# Side chain swaps in a minibinder for a RimJ/RimL acetyltransferase

The target is a RimJ/RimL family protein N-acetyltransferase from Micrococcales.

Target sequence: MGLPTAQRIVFREMTTADLDLVHSLLGDPQVMAFYPRPKTLEECALWIRRNRDSYAALGFGLWILEDLSGRFLGECGLILQDINGGKVEVGYHLSPSAQGRGYAAEAARACIEFAREKDIGDLIAIIDPANAASRAVALSAGMSWWRNEIVFGGQKEIYRIVLSASAVSFAT

Starting binder sequence: FSEELDDLIREVFEAAKRGDEVRIVFVYYKIFQHAKENGVDLEKVVDEVAKYFRKNGDKNFKEIVKRLRAFLRLMQYRRER

In silico complex, binder last:
């Protein structure tokens, strides 16, 4: 099992020791502005558990992002979503102090290359229509609008990148 | 069980033999979806996968079962972003 690689970013698996760090990110109303509400501490503990099960089952999940000096930047990674018969989503959340510096786009591109190396046929991003920053990251990473869809209780824009046309279809 | 589920179990076995990690994941997903749609007990599914791998001489069937159980836990978390 590898990790994505990038120039200014170190990826690492989240552990239960990261609870307060994850809560500092996903409990922040600014970071979670396009979600129904910020996560509680208990919800962050569950989030870590889900990602650790994802690493074990799939070989990927959302990873902690740090810069080269070890400073926390946020999270980015890959999520298996129950959409259109199963799609892998790229997701990213940056701390406010890390935003606007190209880190999300760099991390997303690294995750896309990781997915290509693992022979994943395509990736999606699920973006709130009002979230222009997230859309800009998806476009900068080479994704394009695919469709609109009602998911997670609301209308979302789905962005997509095709990595291998033959690897997308399930074999008969 | 159904013929479709048996076919999926065979498919994940063949993918595991090839080391086709992406195929394993998506076949596990199909197995999970089929079991849910037909009301099949997920523990029975795990048992059938284990039986198939053991019967067909796979030395690593314990690791495959452990991975499938992690996959099933993953699919039972609430899907919210």
């Amino acid at each position: 099992m590898g990790l994505p690689t990038a120039q200014r970013i170190v990826f690492r698996e989240m552990t239960t020791a990261d609870l307060d760090l994850v809560h500092s990110l996903l409990g922040d109303p600014q970071v979670m502005a396009f979600y129904p509400r910020p996560k509680t501490l208990e919800e962050c503990a569950l989030w870590i558990r889900r990602n650790r099960d994802s690493y074990a089952a799939l070989g990927f999940g959302l990873w902690i992002l740090e810069d080269l000096s070890g400073r926390f930047l946020g999270e980015c990674g890959l999520i298996l979503q129950d959409i259109n018969g199963g799609k892998v989503e790229v997701g990213y959340h940056l701390s406010p102090s890390a935003q606007g510096r190209g880190y999300a786009a760099e991390a997303a591109r690294a995750c896309i290359e990781f997915a290509r190396e693992k022979d994943i046929g395509d990736l999606i991003a699920i973006i709130d229509p009002a979230n222009a920053a997230s859309r800009a990251v998806a476009l900068s990473a080479g994704m394009s609008w695919w469709r609109n869809e009602i998911v997670f209780g609301g209308q979302k824009e789905i962005y997509r990148i095709v990595l291998s046309a033959s690897a997308v279809s399930f074999a008969t | 069980f159904s013929e479709e589920l048996d076919d999926l179990i065979r498919e994940v076995f063949e993918a595991a033999k090839r080391g086709d990690e992406v195929r394993i994941v998506f076949v596990y997903y199909k197995i999970f979806q089929h079991a849910k749609e037909n009301g099949v007990d997920l523990e029975k599914v795990v048992d059938e996968v284990a039986k198939y791998f053991r019967k067909n001489g796979d030395k690593n069937f314990k690791e495959i079962v452990k991975r499938l159980r992690a996959f099933l836990r993953l699919m039972q978390y609430r899907r919210e972003r």

Every structure and binding effect here is a computer prediction, not a measurement.

## V25→P and Y77→M

The predicted verdict on V25→P with Y77→M is a setback. In binder helix 4, Y77 lies across target L46, R49, R50 and D53, hydrogen bonding to D53. Methionine holds only R50. In helix 2, P25 keeps target L58 and adds F170, but proline tends to distort helices, so either swap could be responsible.

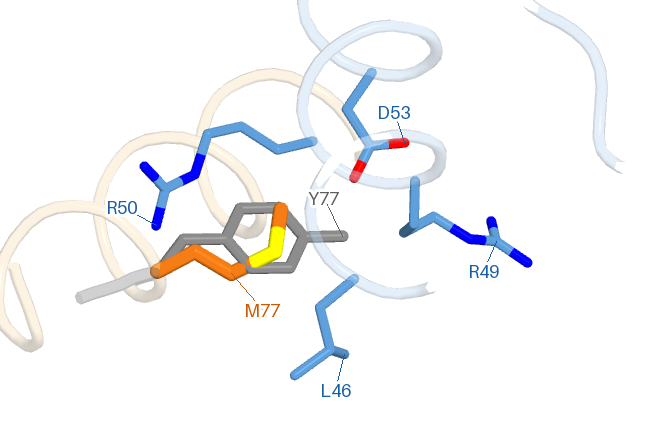
Y77→M beside target L46, R49, R50 and D53, with the old side chain gray, the new one orange and target residues blue. Each close-up shows one of several predicted models, with close polar atoms joined by dashes; only those that persist from model to model count as bonds in the text.

## E11→Q

Predicted affinity after E11→Q stays about level with the parent sequence. Neither side chain at this helix 1 position makes lasting contact with the target, which probably explains why the charge matters little. The swap is not kept.

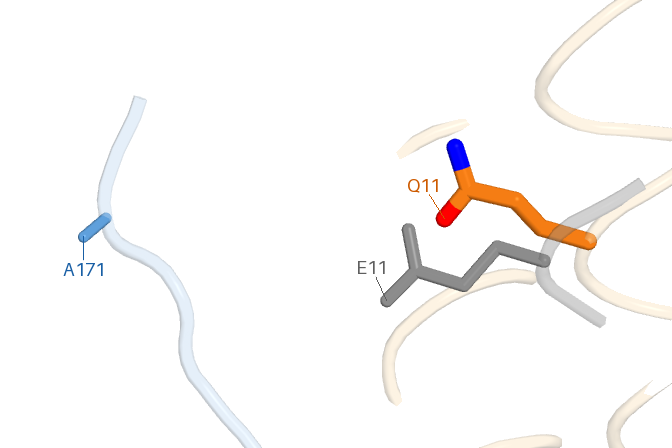
E11→Q with target A171.

## F26→M, F71→M, Y77→K and R79→H

If we introduce these four swaps, we see far looser predicted binding, and the binder cannot be placed reliably. The candidate gives up three aromatic rings: F26 against target F170, F71 against target A57, L58 and L80, and Y77 along the target's R50 helix. Binder R79 only grazes the target to begin with. No single swap can be blamed.

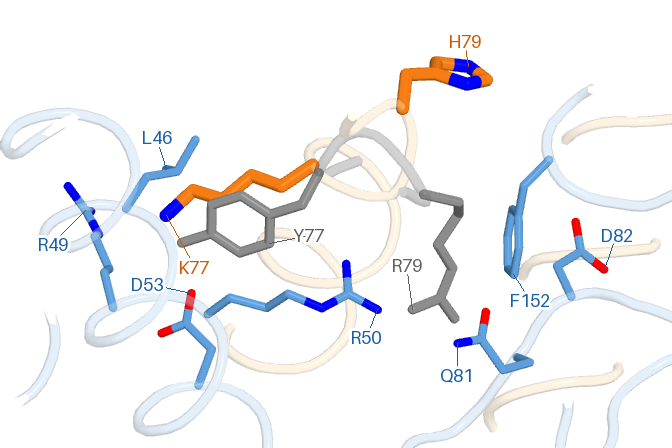
Y77→K and R79→H with target L46, R49, R50, D53, Q81, D82 and F152.

## R79→Y and R81→N

R79→Y with R81→N comes out as a predicted step backward. At the binder's tip, R81 rests against target Y35 and F152 and forms a salt bridge with E89. Short, neutral asparagine does none of this, a plausible cause of the loss. Y79 also gives up the arginine's faint contact with target D82 and F152.

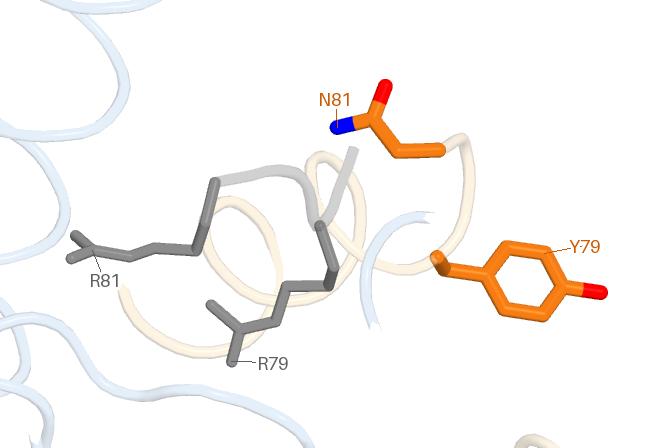
R81→N and R79→Y, with the old binder laid onto the new pose and no target residue close enough to draw.

## R23→F, M75→K and R79→M

Computed affinity falls sharply with these three swaps. In helix 4, K75 trades a light touch on target L80 for a salt bridge with D82, and M79 meets target R50. Meanwhile, binder Y29 and Q33 lose contacts with D82, and R67 no longer nestles against target A57. The new salt bridge may come at the expense of existing interactions. Position 23, in helix 2, stays off the interface.

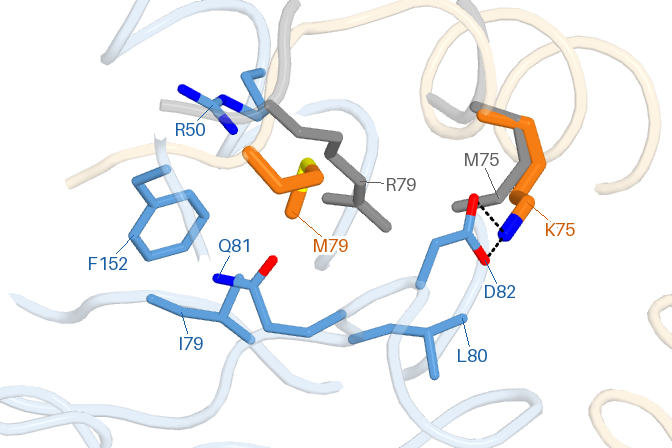
R79→M and M75→K with target R50, I79, L80, Q81, D82 and F152.

## R23→W and E80→K

With R23→W and E80→K, we see much weaker predicted binding and no trustworthy model of the complex. Binder R23 has no stable target partner, and E80, in the terminal loop, only brushes target R50 and F152. Those contacts do not explain the drop, though a lysine near R50 could be repelled.

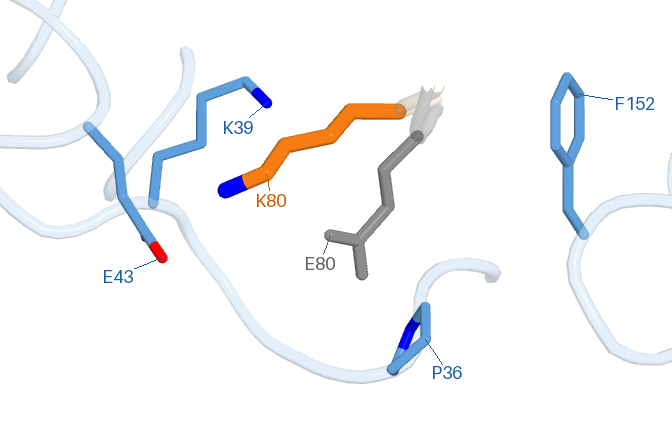
E80→K with target P36, K39, E43 and F152.

## R23→M, F26→H and R67→M

The computed result for this trio is a large setback. H26 keeps only a trace of the phenylalanine's contact with target F170. In helix 4, M67 cannot make the arginine's hydrogen bond to the backbone of target A57 and hardly meets that residue. Both losses may contribute, while position 23 again has no partner.

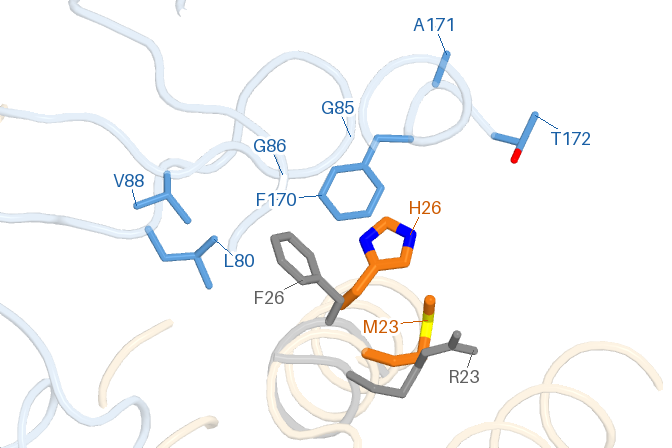
F26→H and R23→M with target L80, G85, G86, V88, F170, A171 and T172.

## V22→L

Modelled affinity increases with V22→L. In helix 2, valine touches target D119, and the longer leucine also reaches I120, probably burying more nonpolar surface. Binder Y29 gains contact with target F170, although A70 loses A57. This lone swap earns the credit, and the candidate becomes the parent sequence.

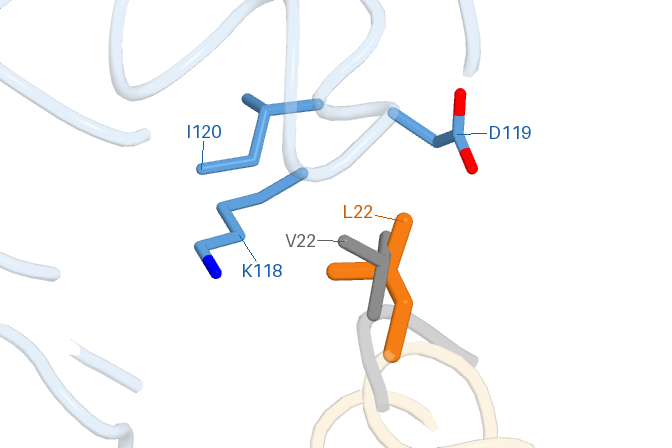
V22→L with target K118, D119 and I120.

## F26→K, E43→D and R78→N

Introduce these three swaps and we see tighter predicted binding. K26 loses target V168 but stays against F170, presumably using its long carbon chain. In helix 4, R78 only skims target R50, whereas N78 makes a backbone hydrogen bond with it and removes a positive charge from its neighborhood. D43, in helix 3, is off the interface. All three carry forward, their separate contributions unknown.

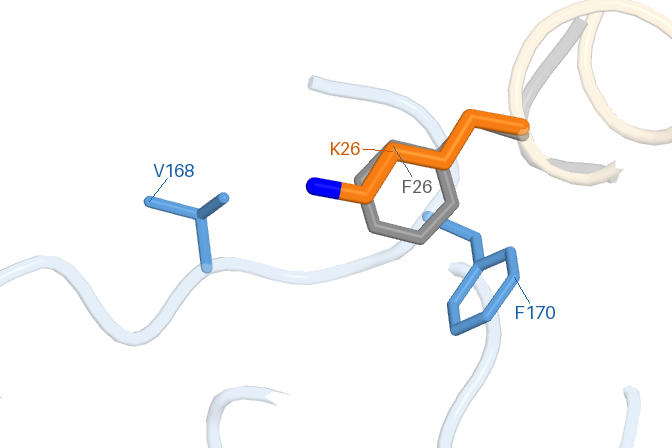
F26→K with target V168 and F170.

## R73→K, Y77→F and E80→A

These swaps add up to a major predicted setback. Target D53 loses two partners on helix 4: K73 fails to keep the arginine's salt bridge, and F77 lacks the tyrosine's hydrogen-bonding hydroxyl. A80 also surrenders the glutamate's contacts with target Y35, P36 and F152. The damage may be cumulative.

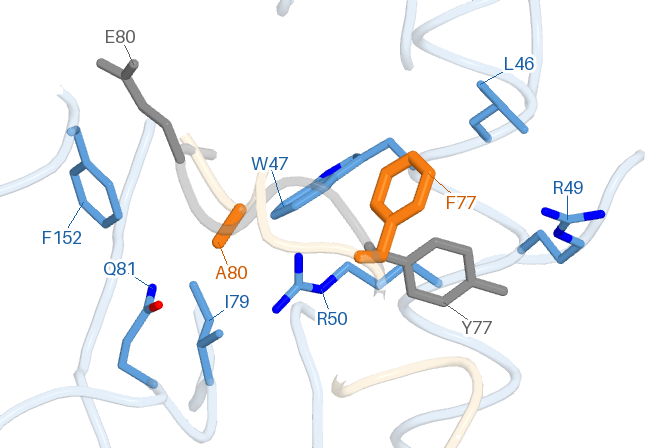
Y77→F and E80→A with target L46, W47, R49, R50, I79, Q81 and F152.

## F32→Q and L74→I

Predicted affinity drops steeply after F32→Q with L74→I, leaving no dependable binding pose. In helix 4, L74 sits against target S54 and L58, while F32 in helix 2 just grazes target D82. Isoleucine might fit poorly, or the phenylalanine might support the binder's fold, but this candidate cannot separate the two.

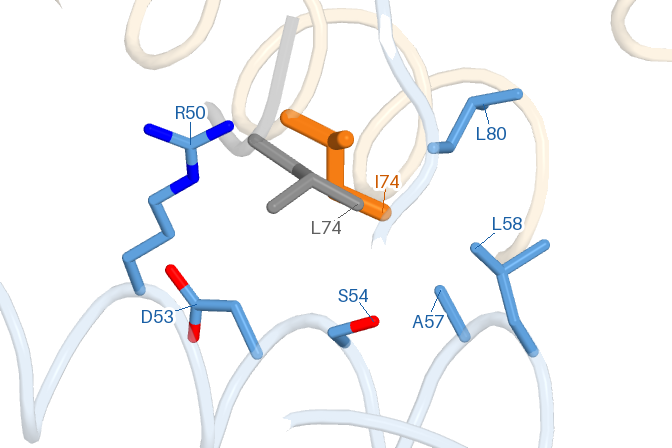
L74→I with target R50, D53, S54, A57, L58 and L80.

## K30→E and R79→I

With K30→E and R79→I in place, we see looser predicted binding. In helix 2, E30 loses the lysine's contacts with target A171 and T172. I79 replaces a backbone hydrogen bond to target R50 with packing against L46, W47 and R50. It also removes a like charge beside R50, which sounds helpful, so the contacts give no clear explanation.

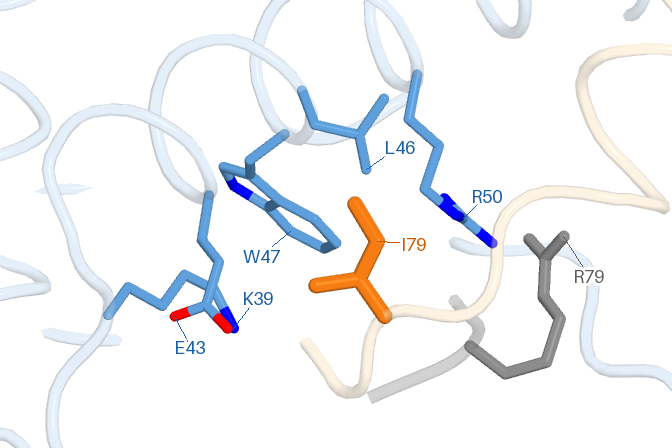
R79→I with target K39, E43, L46, W47 and R50, with the old binder laid onto the new pose.

## V25→I and A70→T

The predicted verdict on V25→I with A70→T is an improvement. I25 meets the same target residues as valine, L58 and F170. In helix 4, T70 keeps target D53 and adds A57, although binder R73 packs less against D53. Slightly larger side chains may fill the interface better, and both join the parent sequence.

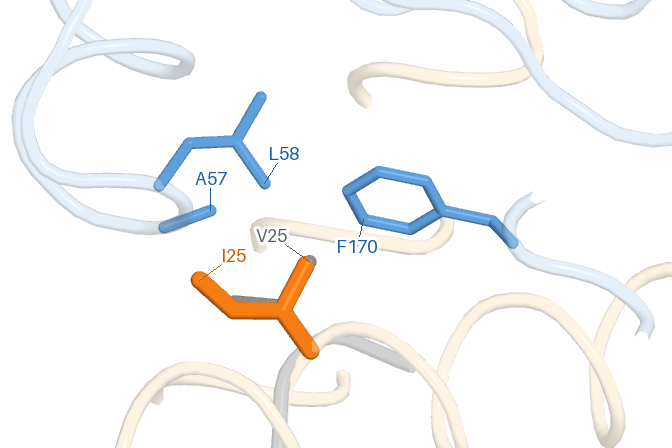
V25→I with target A57, L58 and F170.

## I9→A, K30→Q, L74→V and Y77→A

Computed affinity rises with these four swaps. V74 touches target D53 and S54 instead of S54 and L58. A77 gives up the tyrosine's broad contact and its bond to D53, but sits against target R50 with a backbone hydrogen bond. Binder N78 now reaches target I79 and the backbone of L80, suggesting that smaller side chains let helix 4 settle differently.

Q30 only brushes the target, and A9 in helix 1 has no partner there. All four carry forward, and Y77 proves dispensable in this combination.

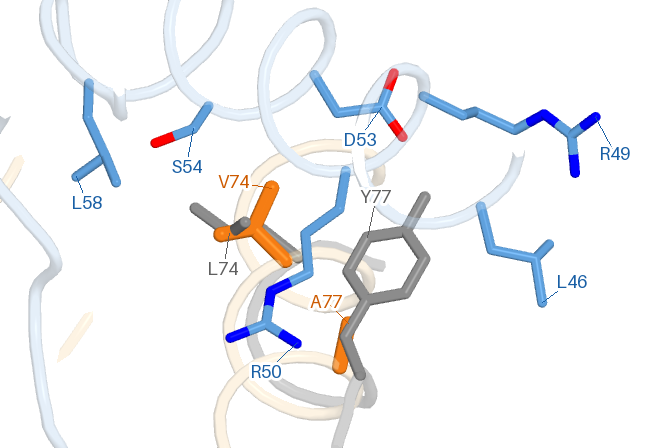
L74→V and Y77→A with target L46, R49, R50, D53, S54 and L58.

## I25→V and Q33→K

If we introduce I25→V and Q33→K, predicted binding holds steady. Valine retains target L58 and F170. In helix 2, K33 turns a glancing contact with target D82 into a salt bridge, without net benefit. The effects may be small or may cancel, and neither swap is kept.

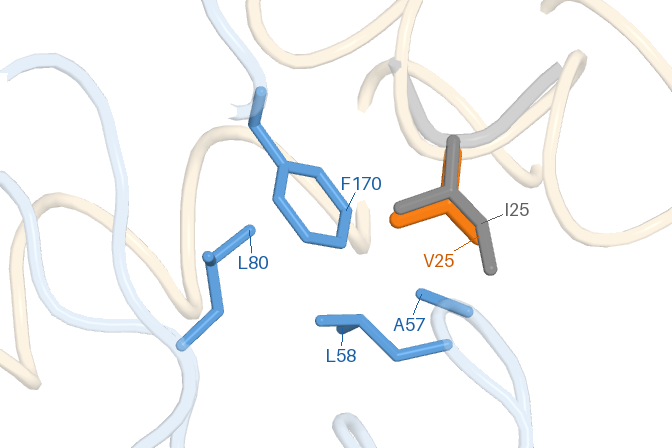
I25→V with target A57, L58, L80 and F170.

## I25→V, N60→G and F71→A

This trio is a neutral change in the prediction. A71 loses the ring's packing against target L58 and L80, but binder Y29 picks up L80, perhaps compensating. V25 keeps its partners, and G60 lies in a loop off the interface. The parent sequence stands.

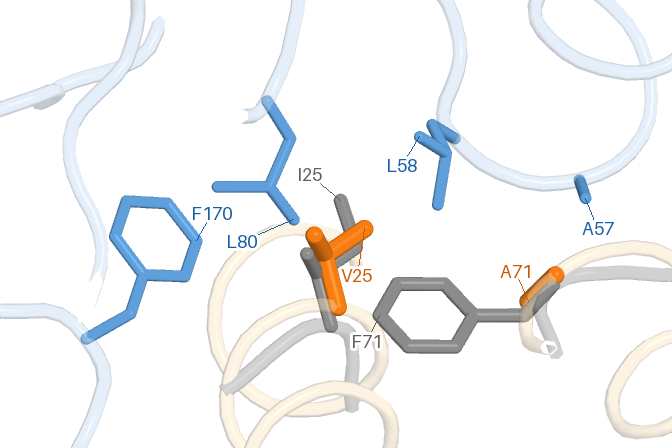
I25→V and F71→A with target A57, L58, L80 and F170.

## R67→K, F71→Y, M75→Y and R81→Q

Modelled affinity plunges with these four swaps, and no credible pose emerges. They replace two well-connected arginines: R67, bonded to target A57, and R81, which holds target Y35, E89, I126 and F152. They also put tyrosines where F71 and M75 meet target L80. Lost bonds and crowding are both plausible causes.

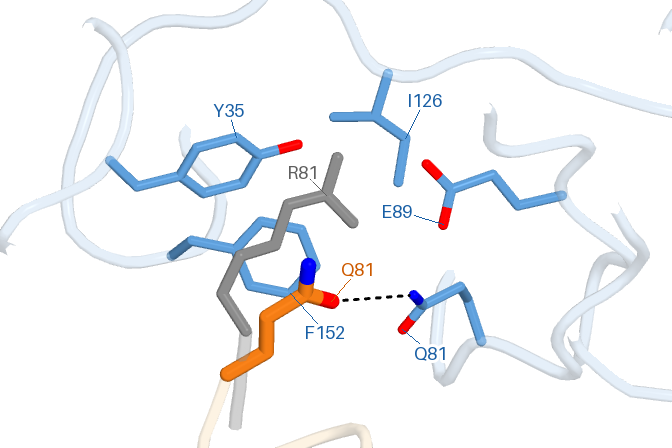
R81→Q with target Y35, Q81, E89, I126 and F152.

## R18→A and F71→A

With R18→A and F71→A, we see essentially unchanged predicted binding. Position 18, in helix 1, has no target partner. A71 again only skims target A57 and L58, while binder Y29 takes up L80 and R73 loses its salt bridge to target D53. The ring at 71 appears optional here, but neither swap is kept.

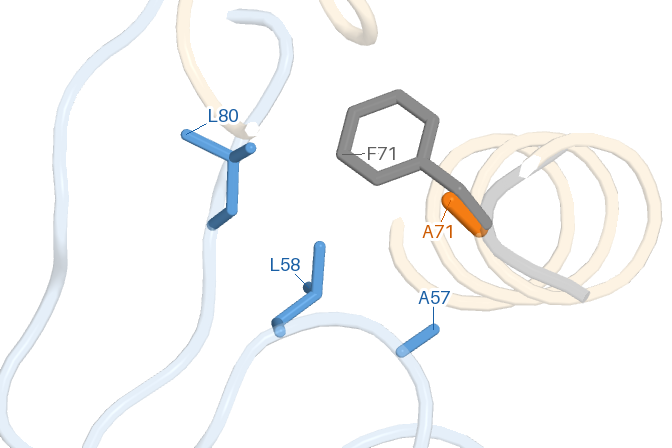
F71→A with target A57, L58 and L80.

## The resulting design

The best design carries I9→A, V22→L, V25→I, F26→K, K30→Q, E43→D, A70→T, L74→V, Y77→A and R78→N. It is predicted to bind far better than the starting binder, with a confidently modelled interface.

Final binder sequence: FSEELDDLAREVFEAAKRGDELRIIKVYYQIFQHAKENGVDLDKVVDEVAKYFRKNGDKNFKEIVKRLRTFLRVMQANRER

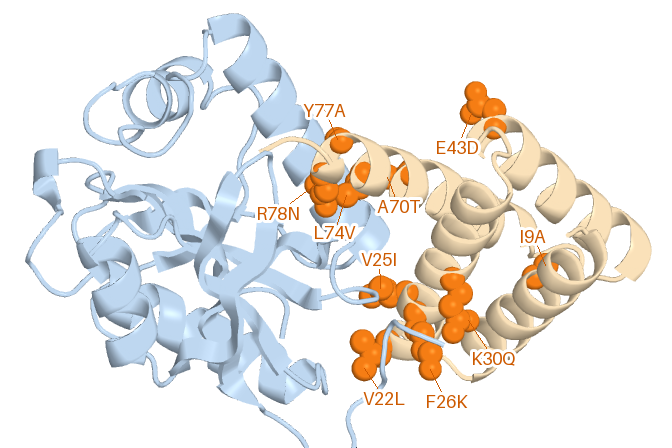
The final complex, with the target pale blue, the binder pale orange and side chains that differ from the start as orange spheres.

## What this target wants from a binder

On binder helix 2, the predictions favor leucine at 22 near target D119, the only gain traced to a single swap. Isoleucine or valine at 25 suits target L58 and F170, and lysine can serve at 26 against F170. Y29 and K36 supply a hydrogen bond and a salt bridge to target D82. Offering D82 a lysine at 33 or 75 brings no overall gain in the combinations tried.

On helix 4, the predictions favor compact side chains along the target's R50 to A57 stretch: T70, V74 and A77, followed by N78 to bond with target R50 and the L80 backbone. Position 71 tolerates phenylalanine or alanine. Arginines at 67 and 81 look worth keeping, the first for the target's A57 backbone and the second for its Y35, E89 and F152 site. R73 pairs with target D53, though that bridge can lapse without a net predicted cost.

The predictions argue for caution with proline in helix 2 and with replacing binder R23, R67, M75, R79, E80 or R81. Every candidate that does so fares worse, but each carries other swaps too, so these warnings apply to combinations and remain unproven for any one residue.